Designing an antibody Fv against a BrnT family toxin

How does an antibody grip a surface where arginines lie among acidic, polar and nonpolar side chains? Burying any charged or polar group strips away water, a cost that new contacts must repay. This site on a BrnT family toxin poses that problem. All structures and binding outcomes here are computed predictions, not assay measurements.

Target: MEFEWDENKRLKTLRERKIDFVDMIDLWDDPRRQEVRDLRNNYGEPRFQTIGQSKFNIYFVVYTERVYEDGAEVIRIISARRANKKEREMYENRTFSARIVS

Starting Fv: VH: EVQLVESGPALVKPTQTLTLTCSFSGFDEDDFWIVLSWIRQPPGKALEWLALIDDNIGDIYITYSSSLKTRLTISKDTSKSQVVLTMTNMDPVDTATYYCARGLVDLLQGSVAFGLWGRGTLVTVSS VL: QPVLTQPPSASGTPGQRVTISCSGSSSNIGSGSISWYQQVPGTAPKLLIYGNSNRPSGVPDRFSGSKSATSASLAISGLQSEDEADYYCAAWSSSGSDPTVFGGGTKLTVL

Backbone model:
């Protein structure tokens, strides 16, 4: 599984929030990771939200999937932040895919 | 509790640019996902959606009503907890109560509904 | 741009069941998600129904929503005098040029 991102976006996120997109790859090794496809808007490509663990923290990551020339799927990380309290509860209760954001 | 308050001029002359501010408060310290929309209502007429900003810190998506998009700009100032709408070239037909509303995001349905509304601000466009 | 059509008015007496229709197309209603709003004159709209049939906290269960391929319906059972208001449907759909559109509104009179 291949990962990519906008490097300027990665550096900005690391500087401003102390979160490295490189560490967000860990979420895909989390057996408790939850995801939902975001169908709210016409993003022009499939768009997903995922919640999972890296080291000792729970993160919220927005990503898309792109098909590479050889048929390989590439995960493009769009944004990353720490999960808020409600999202951490959903992660623990396995209810992220049913969530409503008010 | 979350609150939304619209502010801006009550009277605007034709051709002027309207600037409206939606101030929001009462959000939890770590509630980073904000979806806000502008909706207007001419006196005695139907609701009309204008614009939406979906800001999930580091992931911003903006949409405008297709019929008005050349006249509208929406932006968010996170440091001031404000969303700003600018509407250029105002005309008497733009006289309306302008509302800001917070979106209720339903990821299962892939939709947004407007769950919390400000009280609205009346803008009259007249010579 | 798909239009959502509502009857301009509706009426009922206390205790009755009243339905308000919202007619559109497969592109806005069929593929989309419907919400309903109550507006008491002089006040801001209030969300009654989202996701076609879900009630937010604080909305009585006498309000219910349903949807078909080209129309949606708001039902109000046990009609009360405070239900006299304007009612708007809205559709959210990512398949149109605009993600959302409101219906023209229905003025409900409680006789």
């Amino acid at each position: 599984m291949e990962f990519e991102w906008d490097e300027n976006k990665r550096l900005k996120t690391l500087r401003e929030r102390k979160i490295d997109f490189v560490d967000m790859i860990d979420l895909w090794d989390d057996p408790r990771r939850q995801e939902v496809r975001d169908l709210r808007n016409n993003y022009g490509e499939p768009r997903f939200q995922t919640i999972g663990q890296s080291k000792f923290n729970i993160y919220f990551v927005v990503y898309t999937e792109r098909v590479y020339e050889d048929g390989a799927e590439v995960i493009r990380i769009i944004s990353a932040r720490r999960a808020n309290k409600k999202e951490r509860e959903m992660y623990e209760n396995r209810t992220f895919s049913a969530r409503i954001v008010s | 509790e979350v609150q939304l308050v619209e502010s801006g001029p009550a009277l605007v002359k034709p051709t002027q640019t309207l600037t409206l501010t939606c101030s929001f408060s009462g959000f939890d310290e770590d509630d980073f996902w904000i979806v806000l929309s502008w909706i207007r209502q001419p006196p005695g007429k139907a609701l009309e959606w204008l614009a939406l900003i979906d800001d999930n810190i580091g992931d911003i998506y903006i949409t405008y009503s297709s019929s008005l998009k050349t006249r509208l700009t929406i932006s968010k100032d996170t440091s001031k907890s404000q969303v700003v709408l600018t509407m250029t070239n105002m005309d008497p037909v733009d006289t309306a109560t302008y509302y800001c509303a917070r979106g209720l995001v339903d990821l299962l349905q892939g939709s947004v509904a407007f769950g919390l509304w400000g009280r609205g601000t009346l803008v009259t466009v007249s010579s | 741009q798909p239009v959502l059509t509502q009857p301009p008015s509706a009426s009922g007496t206390p205790g009755q069941r009243v339905t308000i229709s919202c007619s559109g197309s497969s592109s806005n209603i069929g593929s989309g998600s419907i919400s309903w709003y109550q507006q008491v004159p002089g006040t801001a709209p209030k969300l009654l129904i989202y996701g076609n049939s879900n009630r937010p906290s604080g909305v009585p269960d006498r309000f219910s929503g349903s949807k078909s391929a080209t129309s949606a319906s708001l039902a109000i059972s046990g009609l009360q005098s405070e239900d006299e208001a304007d009612y708007y449907c809205a559709a959210w759909s990512s398949s149109g040029s605009d993600p959302t559109v409101f219906g023209g509104g229905t003025k409900l009179t409680v006789l």

Numbering is sequential along each chain. Each variant is made from and compared with the parent sequence, the best design so far.

1. What happens to binding with heavy-chain p.Trp33Glu / light-chain p.Trp92Tyr? It is predicted to improve, and both edits enter the parent sequence. In CDR-H1, Trp33 rests against target Gln49, Arg99 and Val101. Glutamate keeps the Val101 contact, hydrogen-bonds to Gln49 and forms salt bridges with target Arg40 and Arg99. Light-chain Tyr92 preserves tryptophan's hydrogen bond to the Arg40 backbone. Charge pairing plausibly outweighs repulsion from nearby target Glu87, though neither edit is tested alone.

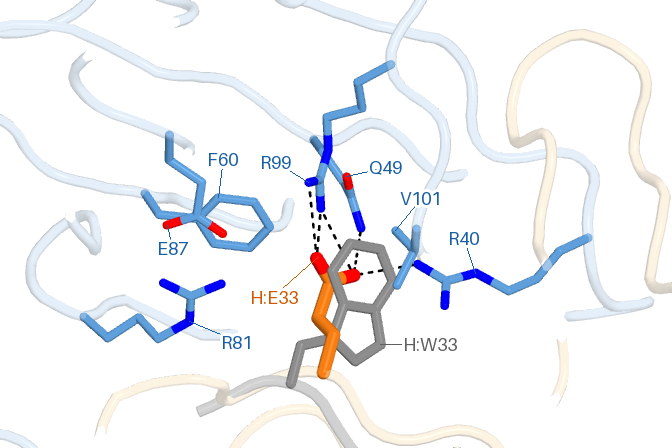
Heavy-chain p.Trp33Glu, old side chain gray and new orange, with target Arg40, Gln49, Glu87 and Arg99 in blue. Here and below, any dashes link polar atoms that lie close in one sampled model; only those that persist from model to model count as bonds in the text.

2. Does heavy-chain p.Tyr61Ser/p.Gly110Met make the antibody bind better? No, predicted binding is far worse. In CDR-H2, Tyr61 lies along target Asn41, Asn42 and Tyr43 and hydrogen-bonds to the Asn42 backbone; CDR-H3 Gly110 grazes target Leu39 and Arg40. The variant has no reliable modelled placement, so lost aromatic surface and crowding by methionine remain guesses.

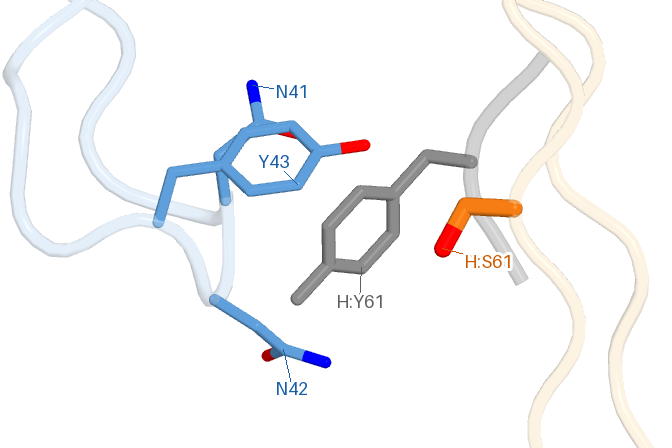
Heavy-chain p.Tyr61Ser with target Asn41, Asn42 and Tyr43.

3. Suppose we swap in heavy-chain p.Ile57Leu/p.Leu104Phe: is that an upgrade? No, a large predicted downgrade. CDR-H2 Ile57 contacts target Arg17 and Arg81, and its backbone hydrogen-bonds to Arg17; leucine only brushes Arg17. CDR-H3 Phe104 keeps target Ile100 and adds Ser102, but heavy-chain Glu33 loses its bridge to target Arg99. Either change of shape may shift the fit.

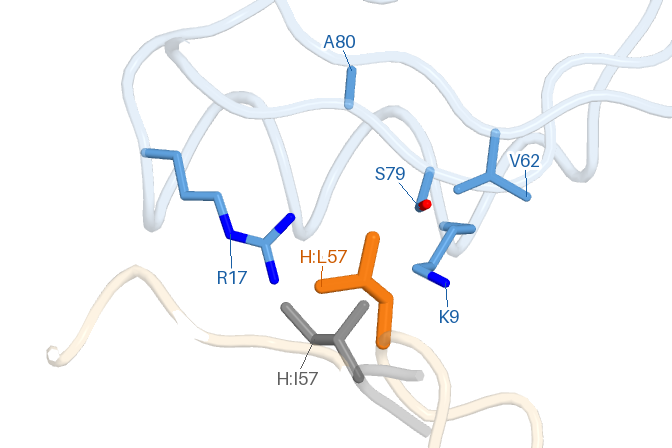
Heavy-chain p.Ile57Leu with target Arg17 and Ser79, the old binder overlaid on the new pose.

4. Is the heavy-chain p.Asp30Lys / light-chain p.Ser94Asp variant going to bind worse? Yes, far worse in the prediction. CDR-H1 Asp30 meets target Asn84, and CDR-L3 Ser94 meets target Asn41. No dependable pose shows what replaces these contacts. Lysine may be unwelcome near so many basic residues, but the new aspartate could also be responsible.

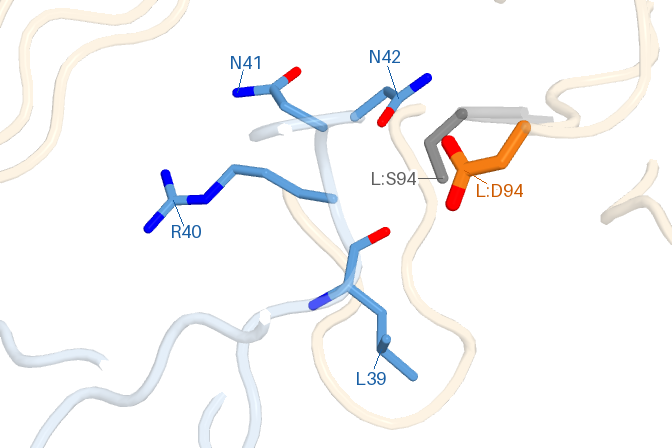
Light-chain p.Ser94Asp with target Arg40 and Asn41, the variant overlaid on the earlier pose.

5. Does heavy-chain p.Asp54Tyr/p.Leu107Ile favor or disfavor binding? It strongly disfavors predicted binding. CDR-H2 Asp54 pairs with target Arg40 and hydrogen-bonds to Asn41. CDR-H3 Leu107 nestles against target Val36, Asp38 and Gln49, bonding backbone to backbone with Leu39. The new arrangement is uncertain, but tyrosine removes a charge, and isoleucine's branch near the backbone might disturb that fit.

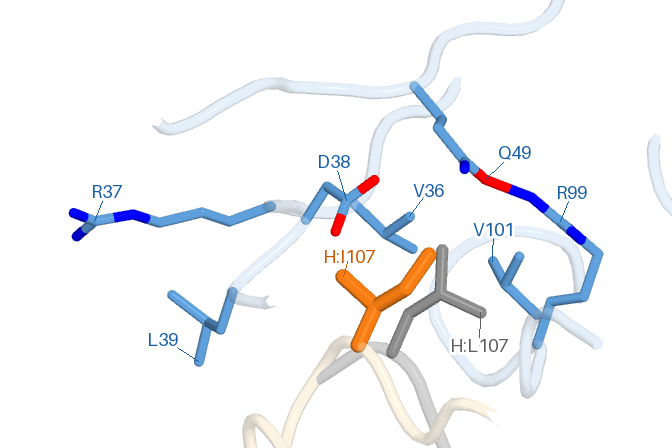
Heavy-chain p.Leu107Ile with target Val36, Asp38, Leu39 and Gln49.

6. What happens if we choose heavy-chain p.Asn56Tyr/p.Arg102His? Modelled binding gets weaker. CDR-H2 position 56 trades its hydrogen bond to target Arg81 for one to Gln49 and contact with Val62, while heavy-chain Glu33 loses its own Gln49 bond. In CDR-H3, histidine lacks arginine's bond to the target Ser102 backbone. The gains apparently fail to cover the losses.

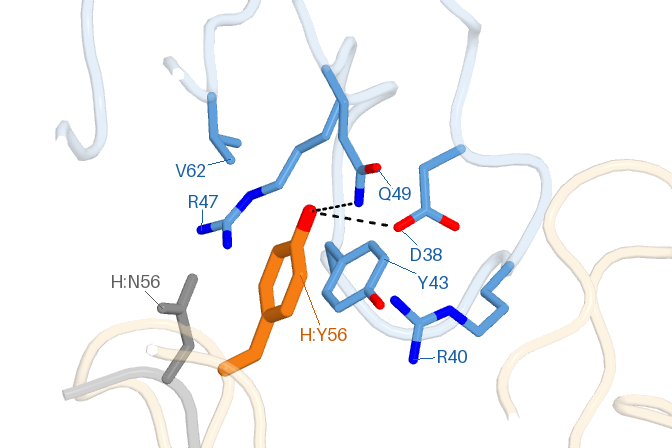
Heavy-chain p.Asn56Tyr with target Gln49 and Val62, the old binder overlaid on the new pose.

7. Does heavy-chain p.Asp30Gln/p.Asp54Ser improve binding? No, predicted binding falls sharply. Gln30 loses target Asn84 and only skims Arg81. Ser54 gives up the salt bridge to target Arg40 and the hydrogen bond to Asn41. Removing acids from an arginine-rich interface is a likely cause, although their shares cannot be separated.

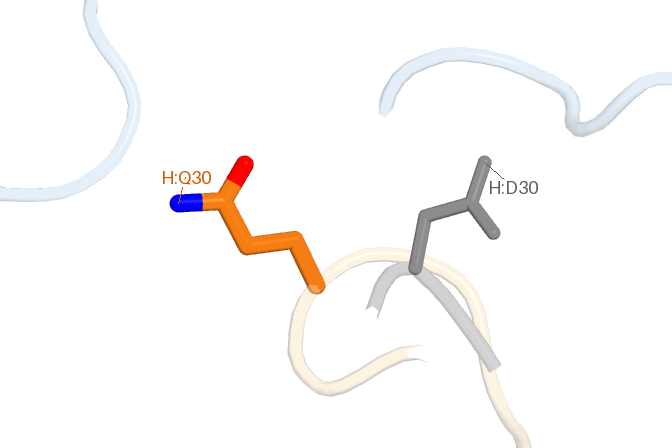
Heavy-chain p.Asp30Gln, the old binder overlaid on the new pose, with no target residue close enough to draw.

8. Would swapping in heavy-chain p.Ile57Ala / light-chain p.Ser94Asn be an upgrade? No, a predicted downgrade. Ala57 retains the backbone hydrogen bond to target Arg17 but no longer packs against it. Asn94 keeps contact with target Asn41 and bonds to its backbone, while heavy-chain Glu33 loses its bonds to target Gln49 and Arg99. A new hydrogen bond seemingly cannot offset these losses.

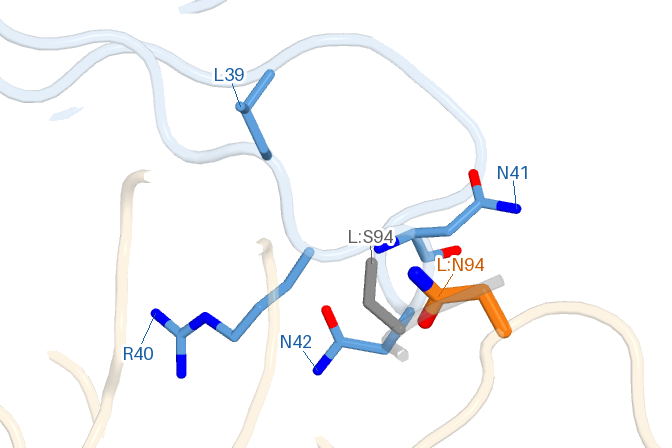
Light-chain p.Ser94Asn with target Leu39, Arg40, Asn41 and Asn42.

9. Will the heavy-chain p.Glu33Asn/p.Leu108Ala variant bind worse? Yes, it is predicted to. Shorter, neutral Asn33 still touches target Val101 but forfeits the Arg40 and Arg99 bridges and the Gln49 bond. In CDR-H3, Ala108 hardly reaches target Val36, where leucine sits closely. This fits a role for charge at heavy-chain 33, though lost packing may contribute.

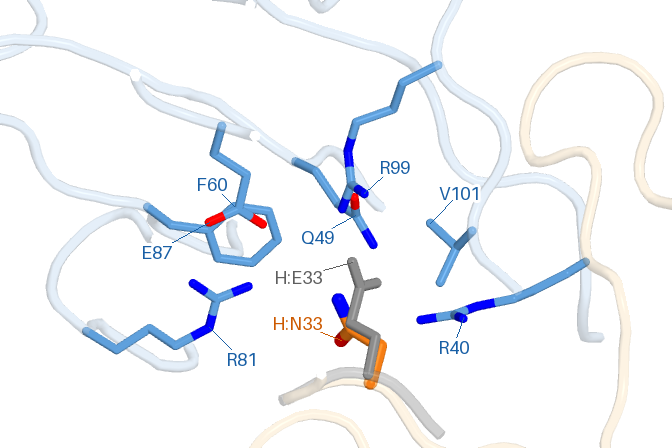
Heavy-chain p.Glu33Asn with target Arg40, Gln49, Arg99 and Val101.

10. Is binding favored or disfavored by heavy-chain p.Phe32Tyr/p.Val35Gln? It is strongly favored in the prediction, and both CDR-H1 edits join the parent sequence. Tyr32 lies against target Arg81 and Asn84 as phenylalanine does, and Gln35, like valine, only grazes the Arg40 region. Heavy-chain Leu107 gains contact with target Arg40, while heavy-chain Arg102 loses its bond to target Ser102. Added polarity may suit this surface, but the contacts do not explain so large a gain.

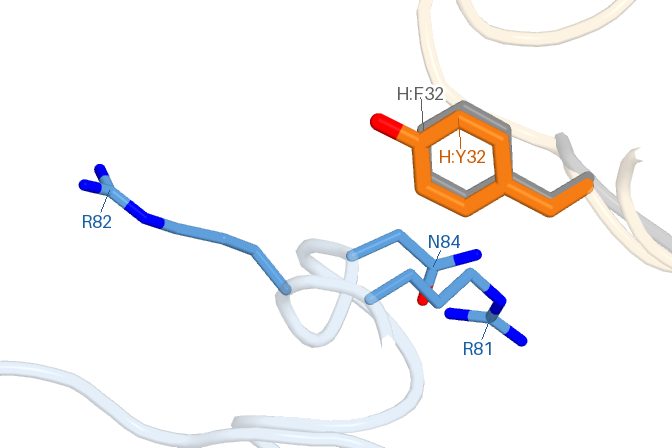
Heavy-chain p.Phe32Tyr with target Arg81, Arg82 and Asn84.

11. What becomes of binding with heavy-chain p.Asn56Ile/p.Gly115Asp? It is predicted to weaken. Ile56 leans on target Arg40 instead of hydrogen-bonding to Arg81, and heavy-chain Ile57 loses its bond to target Arg17. CDR-H3 position 115 goes from no steady contact to brushing target Ser102. As with tyrosine at 56, losing the amide's hydrogen bond may matter.

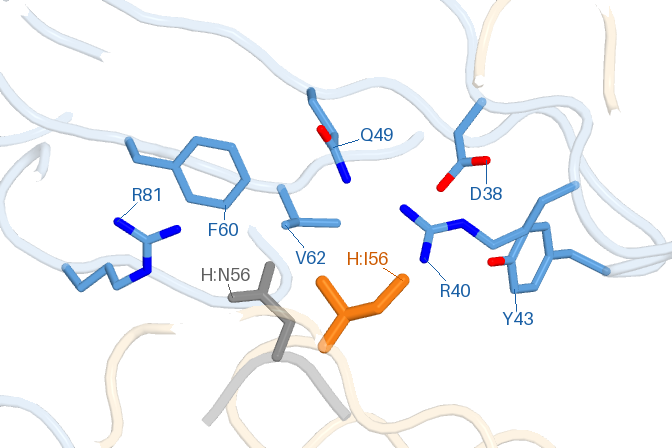
Heavy-chain p.Asn56Ile with target Arg40, Phe60 and Arg81.

12. Does heavy-chain p.Glu33Trp / light-chain p.Tyr92Trp strengthen binding? No, computed binding is far worse. In this parent sequence, Glu33 bridges target Arg40, Arg81 and Arg99; tryptophan offers only packing against Arg40, Arg99 and Val101. Light-chain Trp92 here misses the bond to the target Arg40 backbone. Reversing variant 1 supports that pair of edits again, without isolating either.

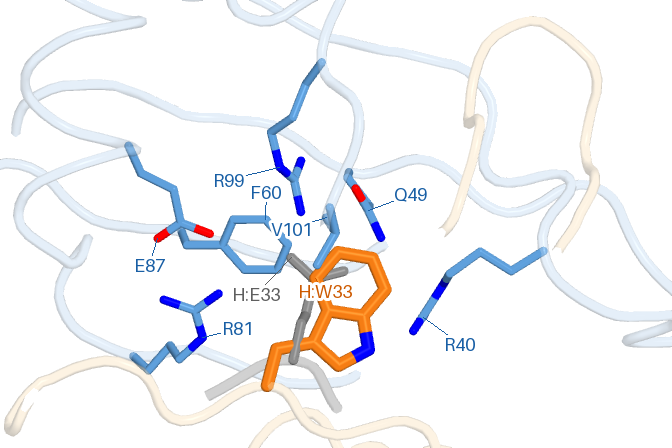
Heavy-chain p.Glu33Trp with target Arg40, Arg81, Arg99 and Val101.

13. Suppose we introduce heavy-chain p.Ile57Phe/p.Asp106Phe: an upgrade? No, a steep predicted downgrade. Ile57 fits against target Arg17 and Arg81, and CDR-H3 Asp106 against target Ile100. The variant cannot be placed with confidence, leaving the cause open. Variants with leucine and alanine at 57 also lose ground, hinting that isoleucine's particular shape matters.

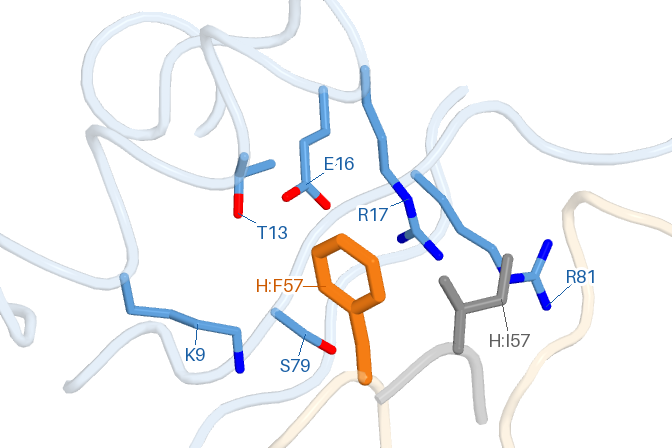
Heavy-chain p.Ile57Phe with target Arg17, Ser79 and Arg81.

14. Is heavy-chain p.Val105Phe / light-chain p.Tyr92Val going to bind worse? Yes, much worse as modelled. CDR-H3 Phe105 retains valine's contact with target Arg40 and backbone bond to Val101, and adds packing there. Light-chain Val92 loses the Arg40 backbone bond and all steady contact, probably because it is short and nonpolar. CDR-H1 also loses contacts with target Asn84 and Gln49, so phenylalanine's bulk may share the blame.

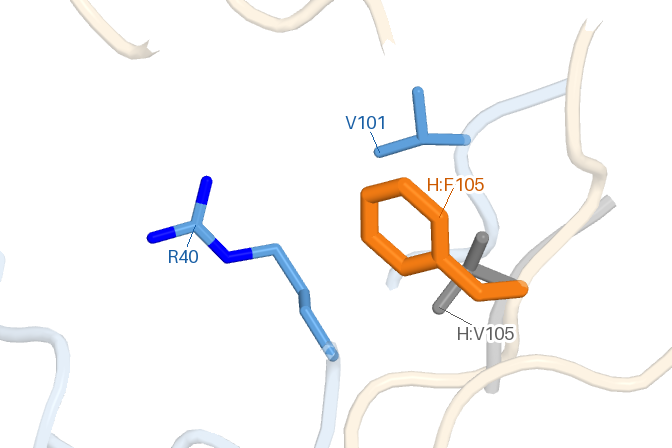
Heavy-chain p.Val105Phe with target Arg40 and Val101.

15. Does heavy-chain p.Asp54Ser/p.Leu108Trp favor or disfavor binding? It heavily disfavors predicted binding. Ser54 again loses the bonds to target Arg40 and Asn41, whereas Trp108, like leucine here, merely skirts target Val36 and its neighbors. Every variant lacking heavy-chain Asp54 fares far worse, which suggests its charge matters, though each carries another edit.

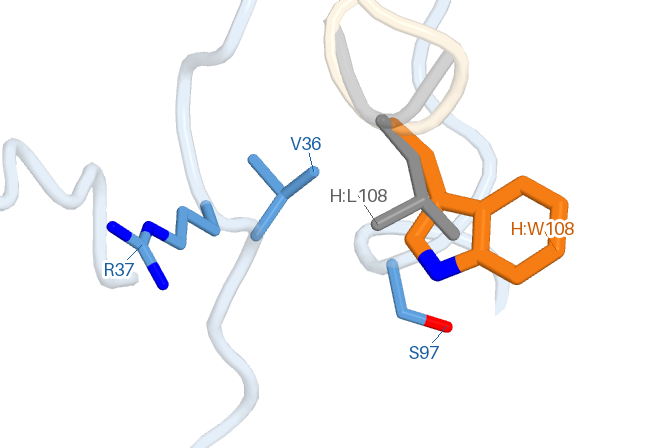
Heavy-chain p.Leu108Trp with target Val36, Arg37 and Ser97.

The best design overall is variant 10, carrying heavy-chain p.Phe32Tyr/p.Trp33Glu/p.Val35Gln and light-chain p.Trp92Tyr. It is predicted to bind far better than the start, with moderate confidence in its modelled interface.

Final Fv: VH: EVQLVESGPALVKPTQTLTLTCSFSGFDEDDYEIQLSWIRQPPGKALEWLALIDDNIGDIYITYSSSLKTRLTISKDTSKSQVVLTMTNMDPVDTATYYCARGLVDLLQGSVAFGLWGRGTLVTVSS VL: QPVLTQPPSASGTPGQRVTISCSGSSSNIGSGSISWYQQVPGTAPKLLIYGNSNRPSGVPDRFSGSKSATSASLAISGLQSEDEADYYCAAYSSSGSDPTVFGGGTKLTVL

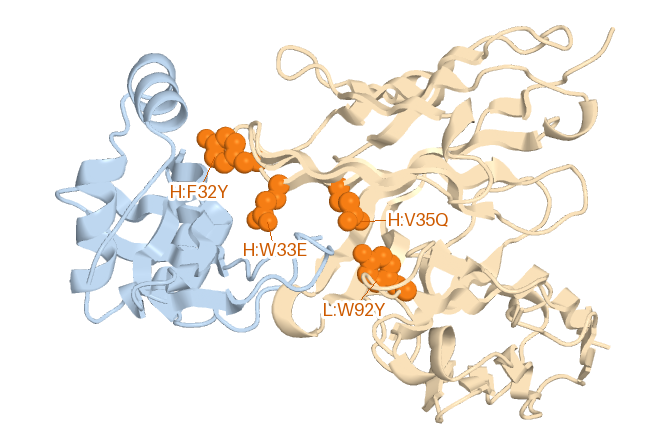
The final complex, target pale blue and binder pale orange, with side chains that differ from the start as orange spheres.

What does this target want? Because edits come in pairs, preferences at single positions are inferences. The predictions favor acids facing its arginines: heavy-chain Glu33 among target Arg40, Arg81 and Arg99, and heavy-chain Asp54 beside Arg40. Heavy-chain Asp59, never varied, pairs with target Arg47.

Around these charges, they favor tyrosines that reach the target backbone at heavy-chain 61 and light-chain 92, a small amide at heavy-chain 56, and heavy-chain Tyr32 together with Gln35. Aliphatic heavy-chain Ile57, Val105 and Leu107 supply packing and backbone hydrogen bonds, while heavy-chain Asp30 and light-chain Ser94 meet target Asn84 and Asn41, respectively. The predictions argue against removing the acids, reshaping those aliphatic side chains or adding aromatic bulk to CDR-H3.